The binder covers a mixed surface on a bacterial reverse transcriptase: a helix bearing both charged and hydrophobic side chains, with the strands and loops beside it. The starting design is a 65-residue minibinder with three helices. Every structure and change in binding described here is computed, not measured.

Target: MLTSLHHLIDCEWMLEAYRLTRKDGAPGIDGMMATDYEANLEANLGDLLARIKSGRYIAPPVRRHYIPKADGTERPLGIPTLEDKVAQRAILLLLEPIYETDCGFHGS

Starting design: QDELTEAQQLAMNLLLKFALDHMPKNFPEFYKEVKPLIEKSEKTDDADEALKIYKQLIEVALKYQ

A model of the two together, with the target as the first chain:
């Protein structure tokens, strides 16, 4: 019996997760911009996938800073890295196809 | 030292364990609880809101282990 989703996470899955990840946000603590990541996209996603599958992936710290608001107060920001945003979306995509298969006949 | 970073790292570690080790109990209900939290996380940079979201993700992951 299948008891793990491990076999469903592959390079194509990571590419789709990347496609669905927002790219217009501020960079996280590693300073990685989407344009920089895309310069070696498949290699970067392949390395991320390997870290996830081997259990070596550890989310890097969020980047914290404060920005002023129009009313004079400050808004605290915590910005994850691009790779962590991709990893979060990859988890969601892995879950979504299993759910969609169960409901596909009626159209959700 | 950062409570937000600790919550983020724990939430991600727990969620990725479902992908590596075994599916969560009651998978459709797990998805229904996780999806809005991840989507909300993607839409916000606010540190206080993000902390609440990561804490909720931790609670959901532990509930379905």
């Amino acid at each position: 019996m299948l008891t793990s989703l491990h076999h469903l996470i592959d390079c194509e899955w990571m590419l789709e997760a990347y496609r669905l990840t927002r790219k217009d946000g501020a960079p996280g603590i590693d300073g990685m911009m989407a344009t920089d990541y895309e310069a070696n996209l498949e290699a970067n996603l392949g390395d991320l996938l390997a870290r996830i599958k081997s259990g070596r992936y550890i989310a890097p710290p969020v980047r914290r800073h404060y920005i002023p608001k129009a009313d004079g107060t400050e808004r605290p920001l915590g910005i994850p890295t691009l790779e962590d945003k991709v990893a979060q979306r990859a988890i969601l995509l892995l879950l979504e196809p299993i759910y969609e298969t169960d409901c596909g006949f009626h159209g959700s | 030292q950062d409570e937000l970073t600790e919550a983020q790292q724990l939430a991600m570690n727990l969620l990725l364990k479902f992908a590596l080790d075994h599916m969560p109990k009651n998978f459709p209900e797990f998805y229904k609880e996780v999806k809005p939290l991840i989507e909300k996380s993607e839409k916000t940079d606010d540190a206080d809101e993000a902390l609440k979201i990561y804490k909720q993700l931790i609670e959901v992951a532990l509930k379905y282990q």

Each mutant is made from, and compared with, the best design so far, called the working design. Substitutions always refer to the binder.

## Positions 22 and 30

What do H22Y and F30L do when H22 grazes target T3 and S4, and F30 rests on target L95?

Predicted affinity decreases sharply, and no reliable pose emerges. Leucine may cover L95 less well than an aromatic ring, but either substitution could be responsible.

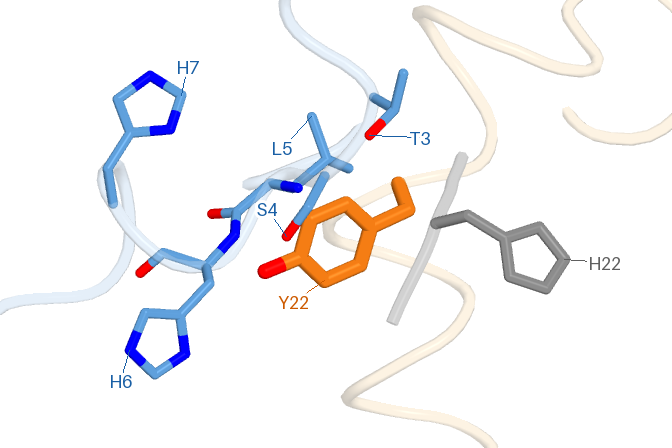
H22Y, overlaid on the earlier pose near target T3 and S4, with the old side chain gray, the new one orange and target residues blue. Throughout, dashed lines are the polar contacts of just the one model drawn; the text goes by what most predictions agree on, which may be fewer bonds.

## Positions 20 and 35

L20 lies against target H6 and K53, and K35 against target L92. What follows from L20I and K35I?

The result is a large decrease in predicted affinity. I20 only brushes target H6 and I52, while I35 keeps L92 and binder Y31 loses it. Isoleucine branches near the backbone, which may suit these helical sites poorly.

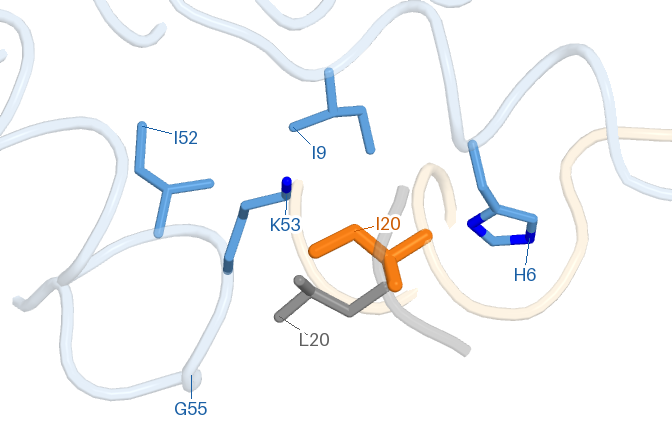
L20I near target H6, I52 and K53.

## Positions 20, 27, 42 and 45

How does a mutant with L20W, F27Y, E42Y and D45T fare? L20 touches target H6 and K53, F27 touches L95 and I98, E42 pairs with R89, and D45 meets L77 and G78.

Predicted affinity is essentially unchanged, although the pose shifts. W20 reaches target W13, L49, K53 and L94, Y42 lies against R22, K85 and R89, and T45 keeps the old contacts. Y27 disengages. New packing may offset the losses, including the salt bridge.

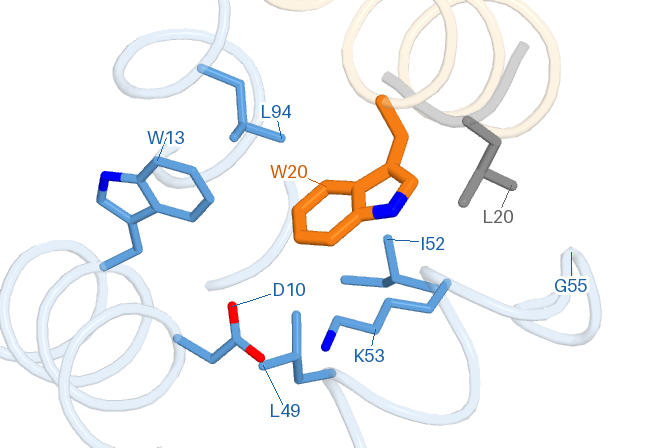
L20W among target W13, L49, K53 and L94.

## Positions 32 and 35

K32 leans on target Y99 and K35 on target L92. What happens with K32A and K35I?

Predicted affinity decreases. I35 still meets L92, but A32 makes no lasting contact, and binder F27 and P28 lose target I98 and Y99. This edge of the interface may loosen without the long lysine side chains.

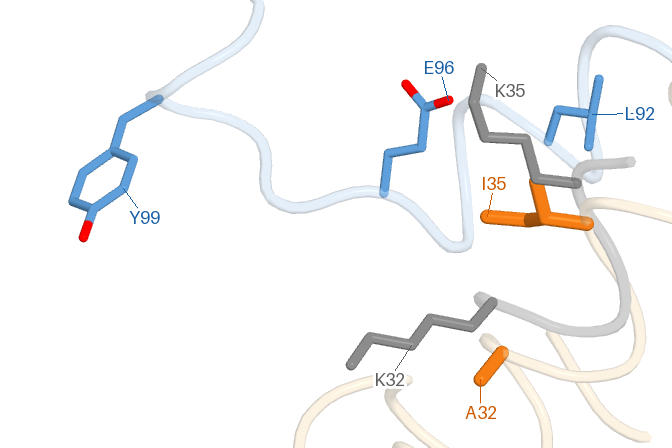
K32A and K35I near target L92 and Y99.

## Positions 28 and 47

P28 touches target Y99, while A47 nestles against target P76 and L77, hydrogen-bonding backbone to backbone with P76. What about P28L with A47K?

A steep decrease in predicted affinity follows. Both positions keep their contacts, but K47 brings a positive charge close to target R64. Repulsion is a plausible cause, though losing the proline may also matter.

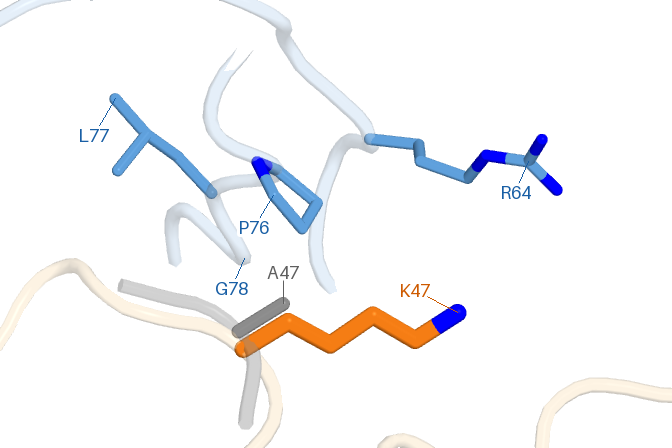
A47K near target R64, P76 and L77.

## Positions 16 and 38

What is the effect of L16Y and I38R, given that L16 contacts target Y57 and I91, and I38 contacts target L92?

Predicted affinity decreases greatly, with no trustworthy pose. Both substitutions put larger, more polar groups against hydrophobic surface, where they may be hard to accommodate.

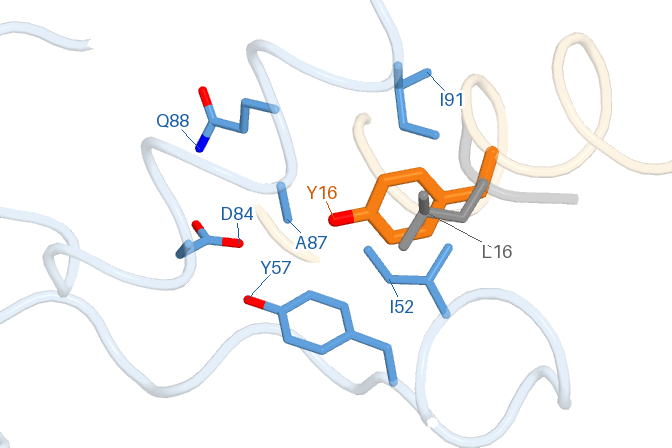
L16Y near target Y57 and I91.

## Positions 8 and 42

Q8 touches target A59 and hydrogen-bonds to D84, while E42 forms a salt bridge with target R89. How do Q8I and E42S compare?

Predicted affinity holds about level. I8 and S42 only skim the target, and binder Y54 gains packing against target Q88. Neither original polar interaction appears essential here.

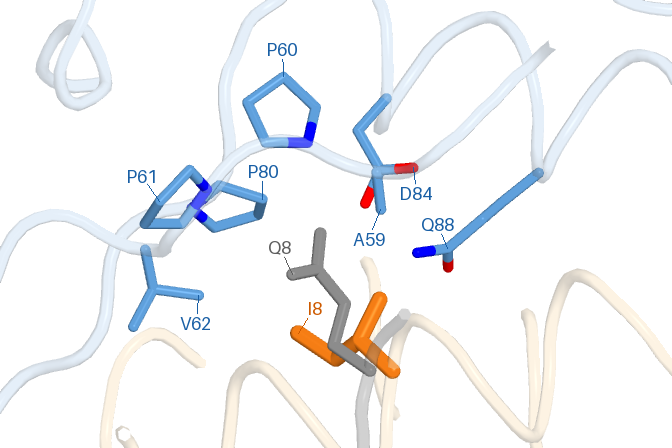
Q8I near target A59, V62, D84 and Q88.

## Positions 5 and 8

T5 sits on target P61, near Q8's contacts with A59 and D84. What if Q8I is paired with T5F?

Now predicted affinity decreases heavily, and the model finds no convincing pose. Since Q8I was tolerated alongside E42S, suspicion falls on the bulky phenylalanine, alone or in combination.

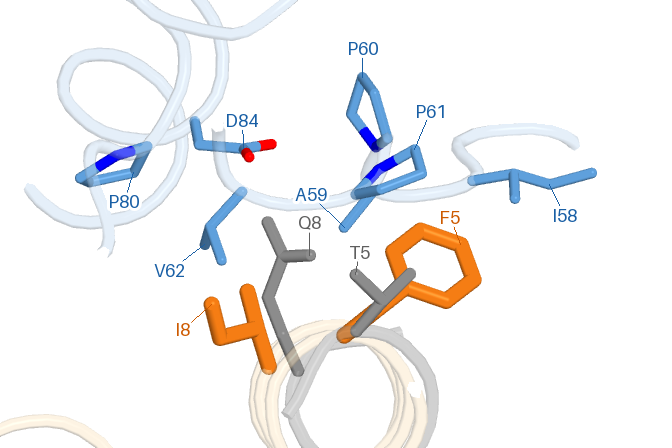
T5F and Q8I near target A59, P61 and D84.

## Positions 19 and 50

A19 makes a backbone hydrogen bond with target H6, and A50 has no stable contact. What do A19M and A50H bring?

Predicted affinity increases, and this mutant becomes the working design. M19 packs against target L94, while H50 touches target P80 and hydrogen-bonds to the G78 backbone. Both longer side chains reach surface that alanine did not, so either may contribute.

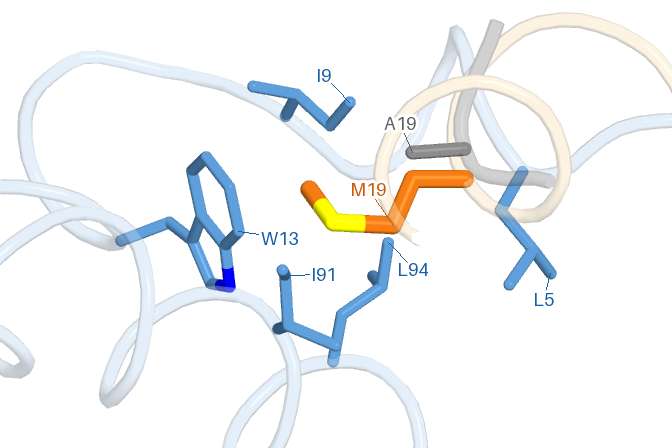
A19M near target I91 and L94.

## Positions 8 and 21

Q8 now touches target A59 and hydrogen-bonds to D84 and the backbone of P60 and V62. D21 has no regular partner. What comes of Q8R and D21N?

There is a large increase in predicted affinity, and both substitutions carry forward. R8 forms a salt bridge with target D84, hydrogen-bonds to its backbone and to Q88, and lies against V62 and P80. N21 stays unengaged. Arginine's reach and complementary charge are the likelier explanation, although D21N also removes a negative charge.

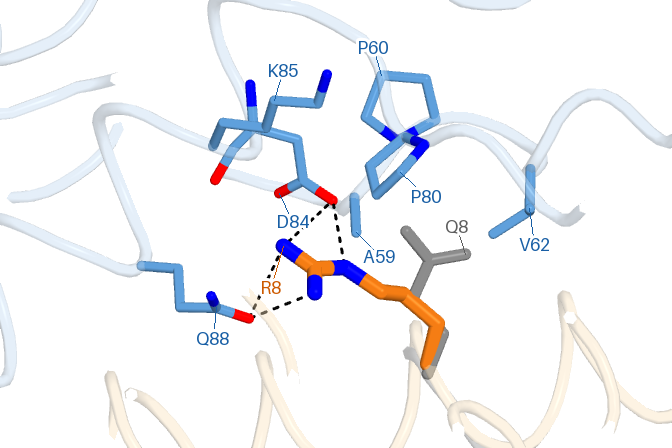
Q8R among target V62, P80, D84 and Q88.

## Positions 19, 23, 41 and 51

M19 contacts target I91 and L94, M23 grazes L2 and L5, S41 hydrogen-bonds to Q88, and L51 has no consistent partner. How do M19A, M23P, S41M and L51A perform together?

Predicted affinity increases, so the working design takes all four. A19 touches target L94 and L95, M41 packs against Q88, and P23 and A51 make no stable contacts. Binder D45 gains a salt bridge with target K85. The binder may settle more favorably overall, and it evidently can do without methionine at 19.

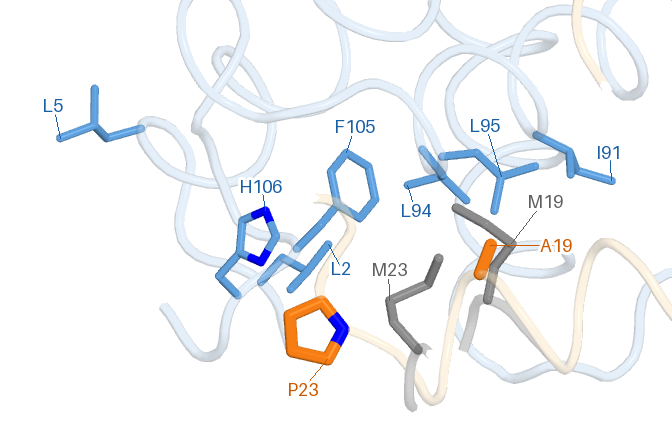
M19A and M23P near target L2, L5, L94 and L95.

## Positions 5 and 24

T5 touches target P61 and hydrogen-bonds to the V62 backbone, while P24 rests on target L95 and E96. What results from T5Y and P24W?

The mutant's predicted affinity decreases. Y5 stacks on P60 and P61 but lacks the hydrogen bond, W24 disengages, and binder D2 loses its salt bridge with target R64. As with T5F, a ring at position 5 may fit poorly.

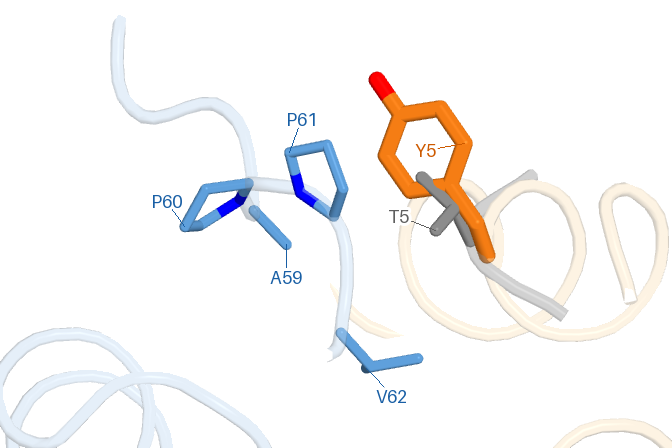
T5Y beside target P60, P61 and V62.

## Positions 4 and 45

L4 contacts target V62 and R64. D45 touches target I79, pairs with K85 and makes a backbone bond with G78. What do L4M and D45I change?

Predicted affinity decreases substantially. M4 retains only V62, I45 packs on L77 and I79 and keeps the backbone bond but cannot pair with K85, and binder R8 loses target P80 and Q88. The missing charge may matter: the earlier, tolerated D45T mutant had no K85 bridge to lose.

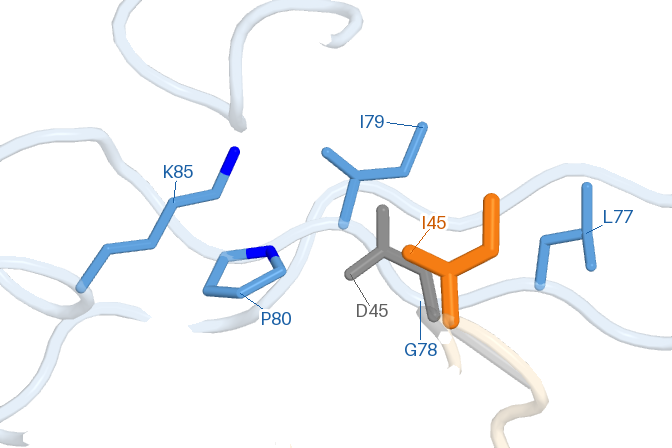
D45I near target L77, I79 and K85.

## Positions 8 and 23

R8 engages target P80, D84 and Q88, whereas P23 has no lasting contact. What happens on reverting them with R8Q and P23M?

The decrease in predicted affinity is large. Q8 recovers its former hydrogen bonds but cannot form a salt bridge with D84, and M23 remains unengaged. This supports a role for arginine, though P23M could alter the loop too.

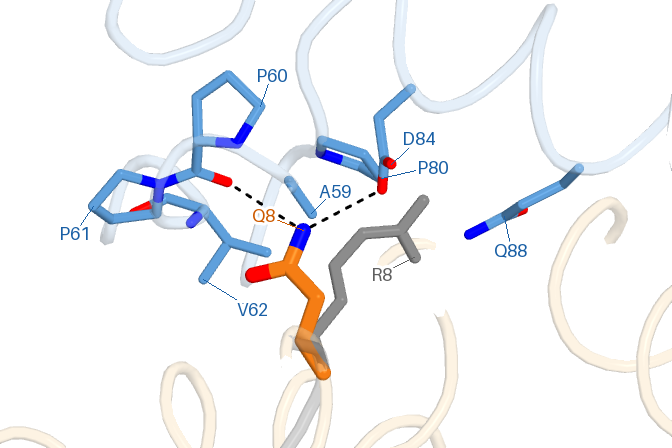
R8Q near target P80, D84 and Q88.

## Positions 15 and 50

L15 lightly touches target I91, and H50 currently rests on target P80. How do L15N and H50Q fare?

Predicted affinity decreases. N15 meets target L95, Q50 trades P80 for packing and a backbone hydrogen bond at G78, and binder D45 loses target K85. A polar amide beside leucine, or the loss of histidine's ring, could account for this.

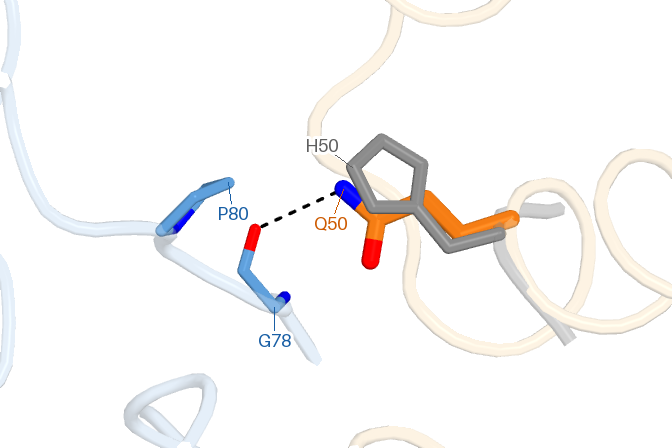
H50Q beside target G78 and P80.

## Positions 2, 16, 19 and 47

D2 pairs with target R64, L16 contacts I52, G55 and I91, A19 touches L94 and L95, and A47 meets P76 and L77. What follows from D2E, L16I, A19L and A47K?

Predicted affinity decreases drastically, leaving no dependable pose. Lysine at 47 may again conflict with target R64, but the four effects cannot be separated.

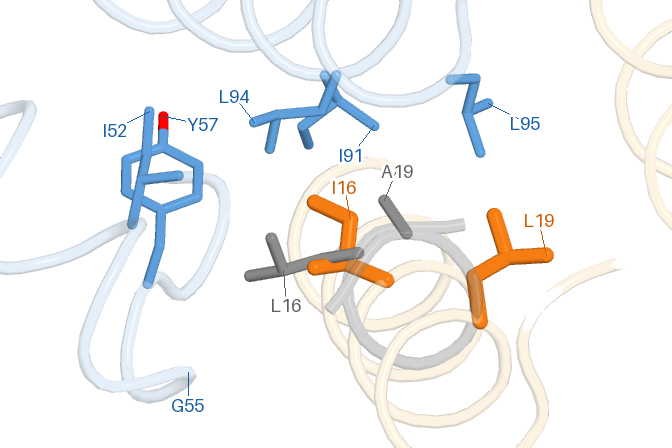
L16I and A19L, overlaid on the earlier pose near target I52, I91, L94 and L95.

## Positions 23 and 24

P23 makes no regular contact, and P24 touches target L95 and E96. What do P23H and P24M do to this loop?

Predicted affinity stays about the same. H23 brushes target L94 and M24 packs against I98. The loop seems able to exchange one hydrophobic contact for another.

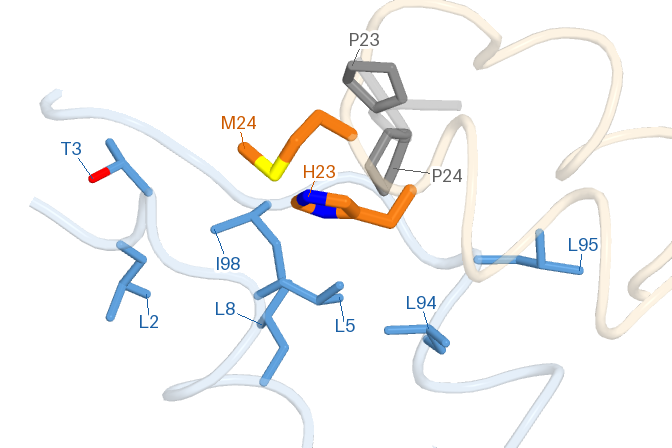
P23H and P24M near target L94, L95 and I98.

## Positions 4 and 30

L4 lies against target V62 and R64, and F30 against target L95. What is the effect of L4I and F30I?

A large decrease in predicted affinity results. Both isoleucines keep the same partners, so their own contacts do not explain it. Binder R8 loses target Q88 and A19 loses L95, which may reflect a subtly altered fit.

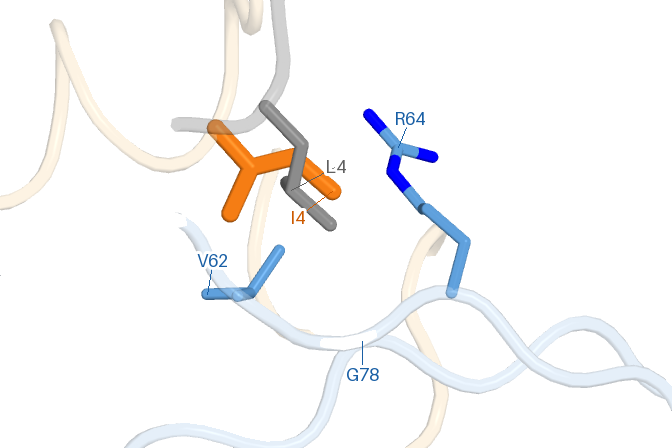
L4I beside target V62 and R64.

## The resulting design

The best design overall carries Q8R, D21N, M23P, S41M, A50H and L51A. Its predicted affinity is far higher than at the start, and its interface is modelled with confidence.

Final design: QDELTEARQLAMNLLLKFALNHPPKNFPEFYKEVKPLIEKMEKTDDADEHAKIYKQLIEVALKYQ

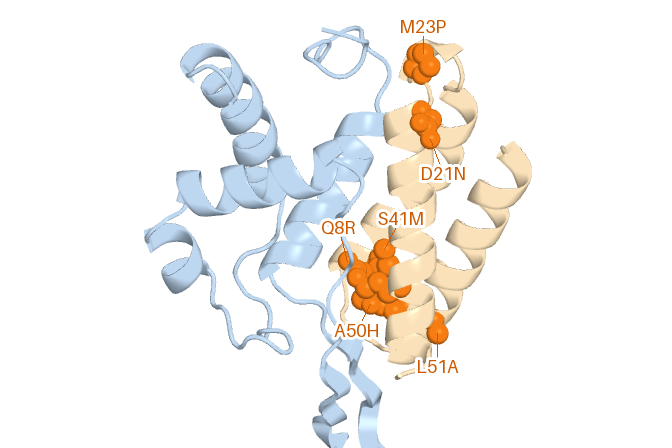
The final complex, with the target pale blue, the binder pale orange and side chains that differ from the start as orange spheres.

The predictions favor hydrophobic cover over target I91, L92, L94 and L95, supplied by binder M12, L16, A19, F30, Y31 and I38, with K35 alongside. Around this patch they favor complementary charges, most clearly arginine at binder position 8 for target D84, and probably aspartate at 45 for target K85. Binder D2 also pairs with target R64, while E42's bridge to R89 appears replaceable.

Along the target's strands and loops, the favored binder residues are leucine at 4 against V62, compact threonine at 5 against P61, alanine at 47 against P76 and L77, and histidine at 50 against P80. The binder loop at 23 and 24 allows some variety.

The predictions argue against lysine at binder position 47, aromatic rings at 5, larger polar groups at 16 and 38, isoleucine at 35, and smaller aliphatic replacements for F30. Because every mutant combines substitutions, these preferences remain inferences.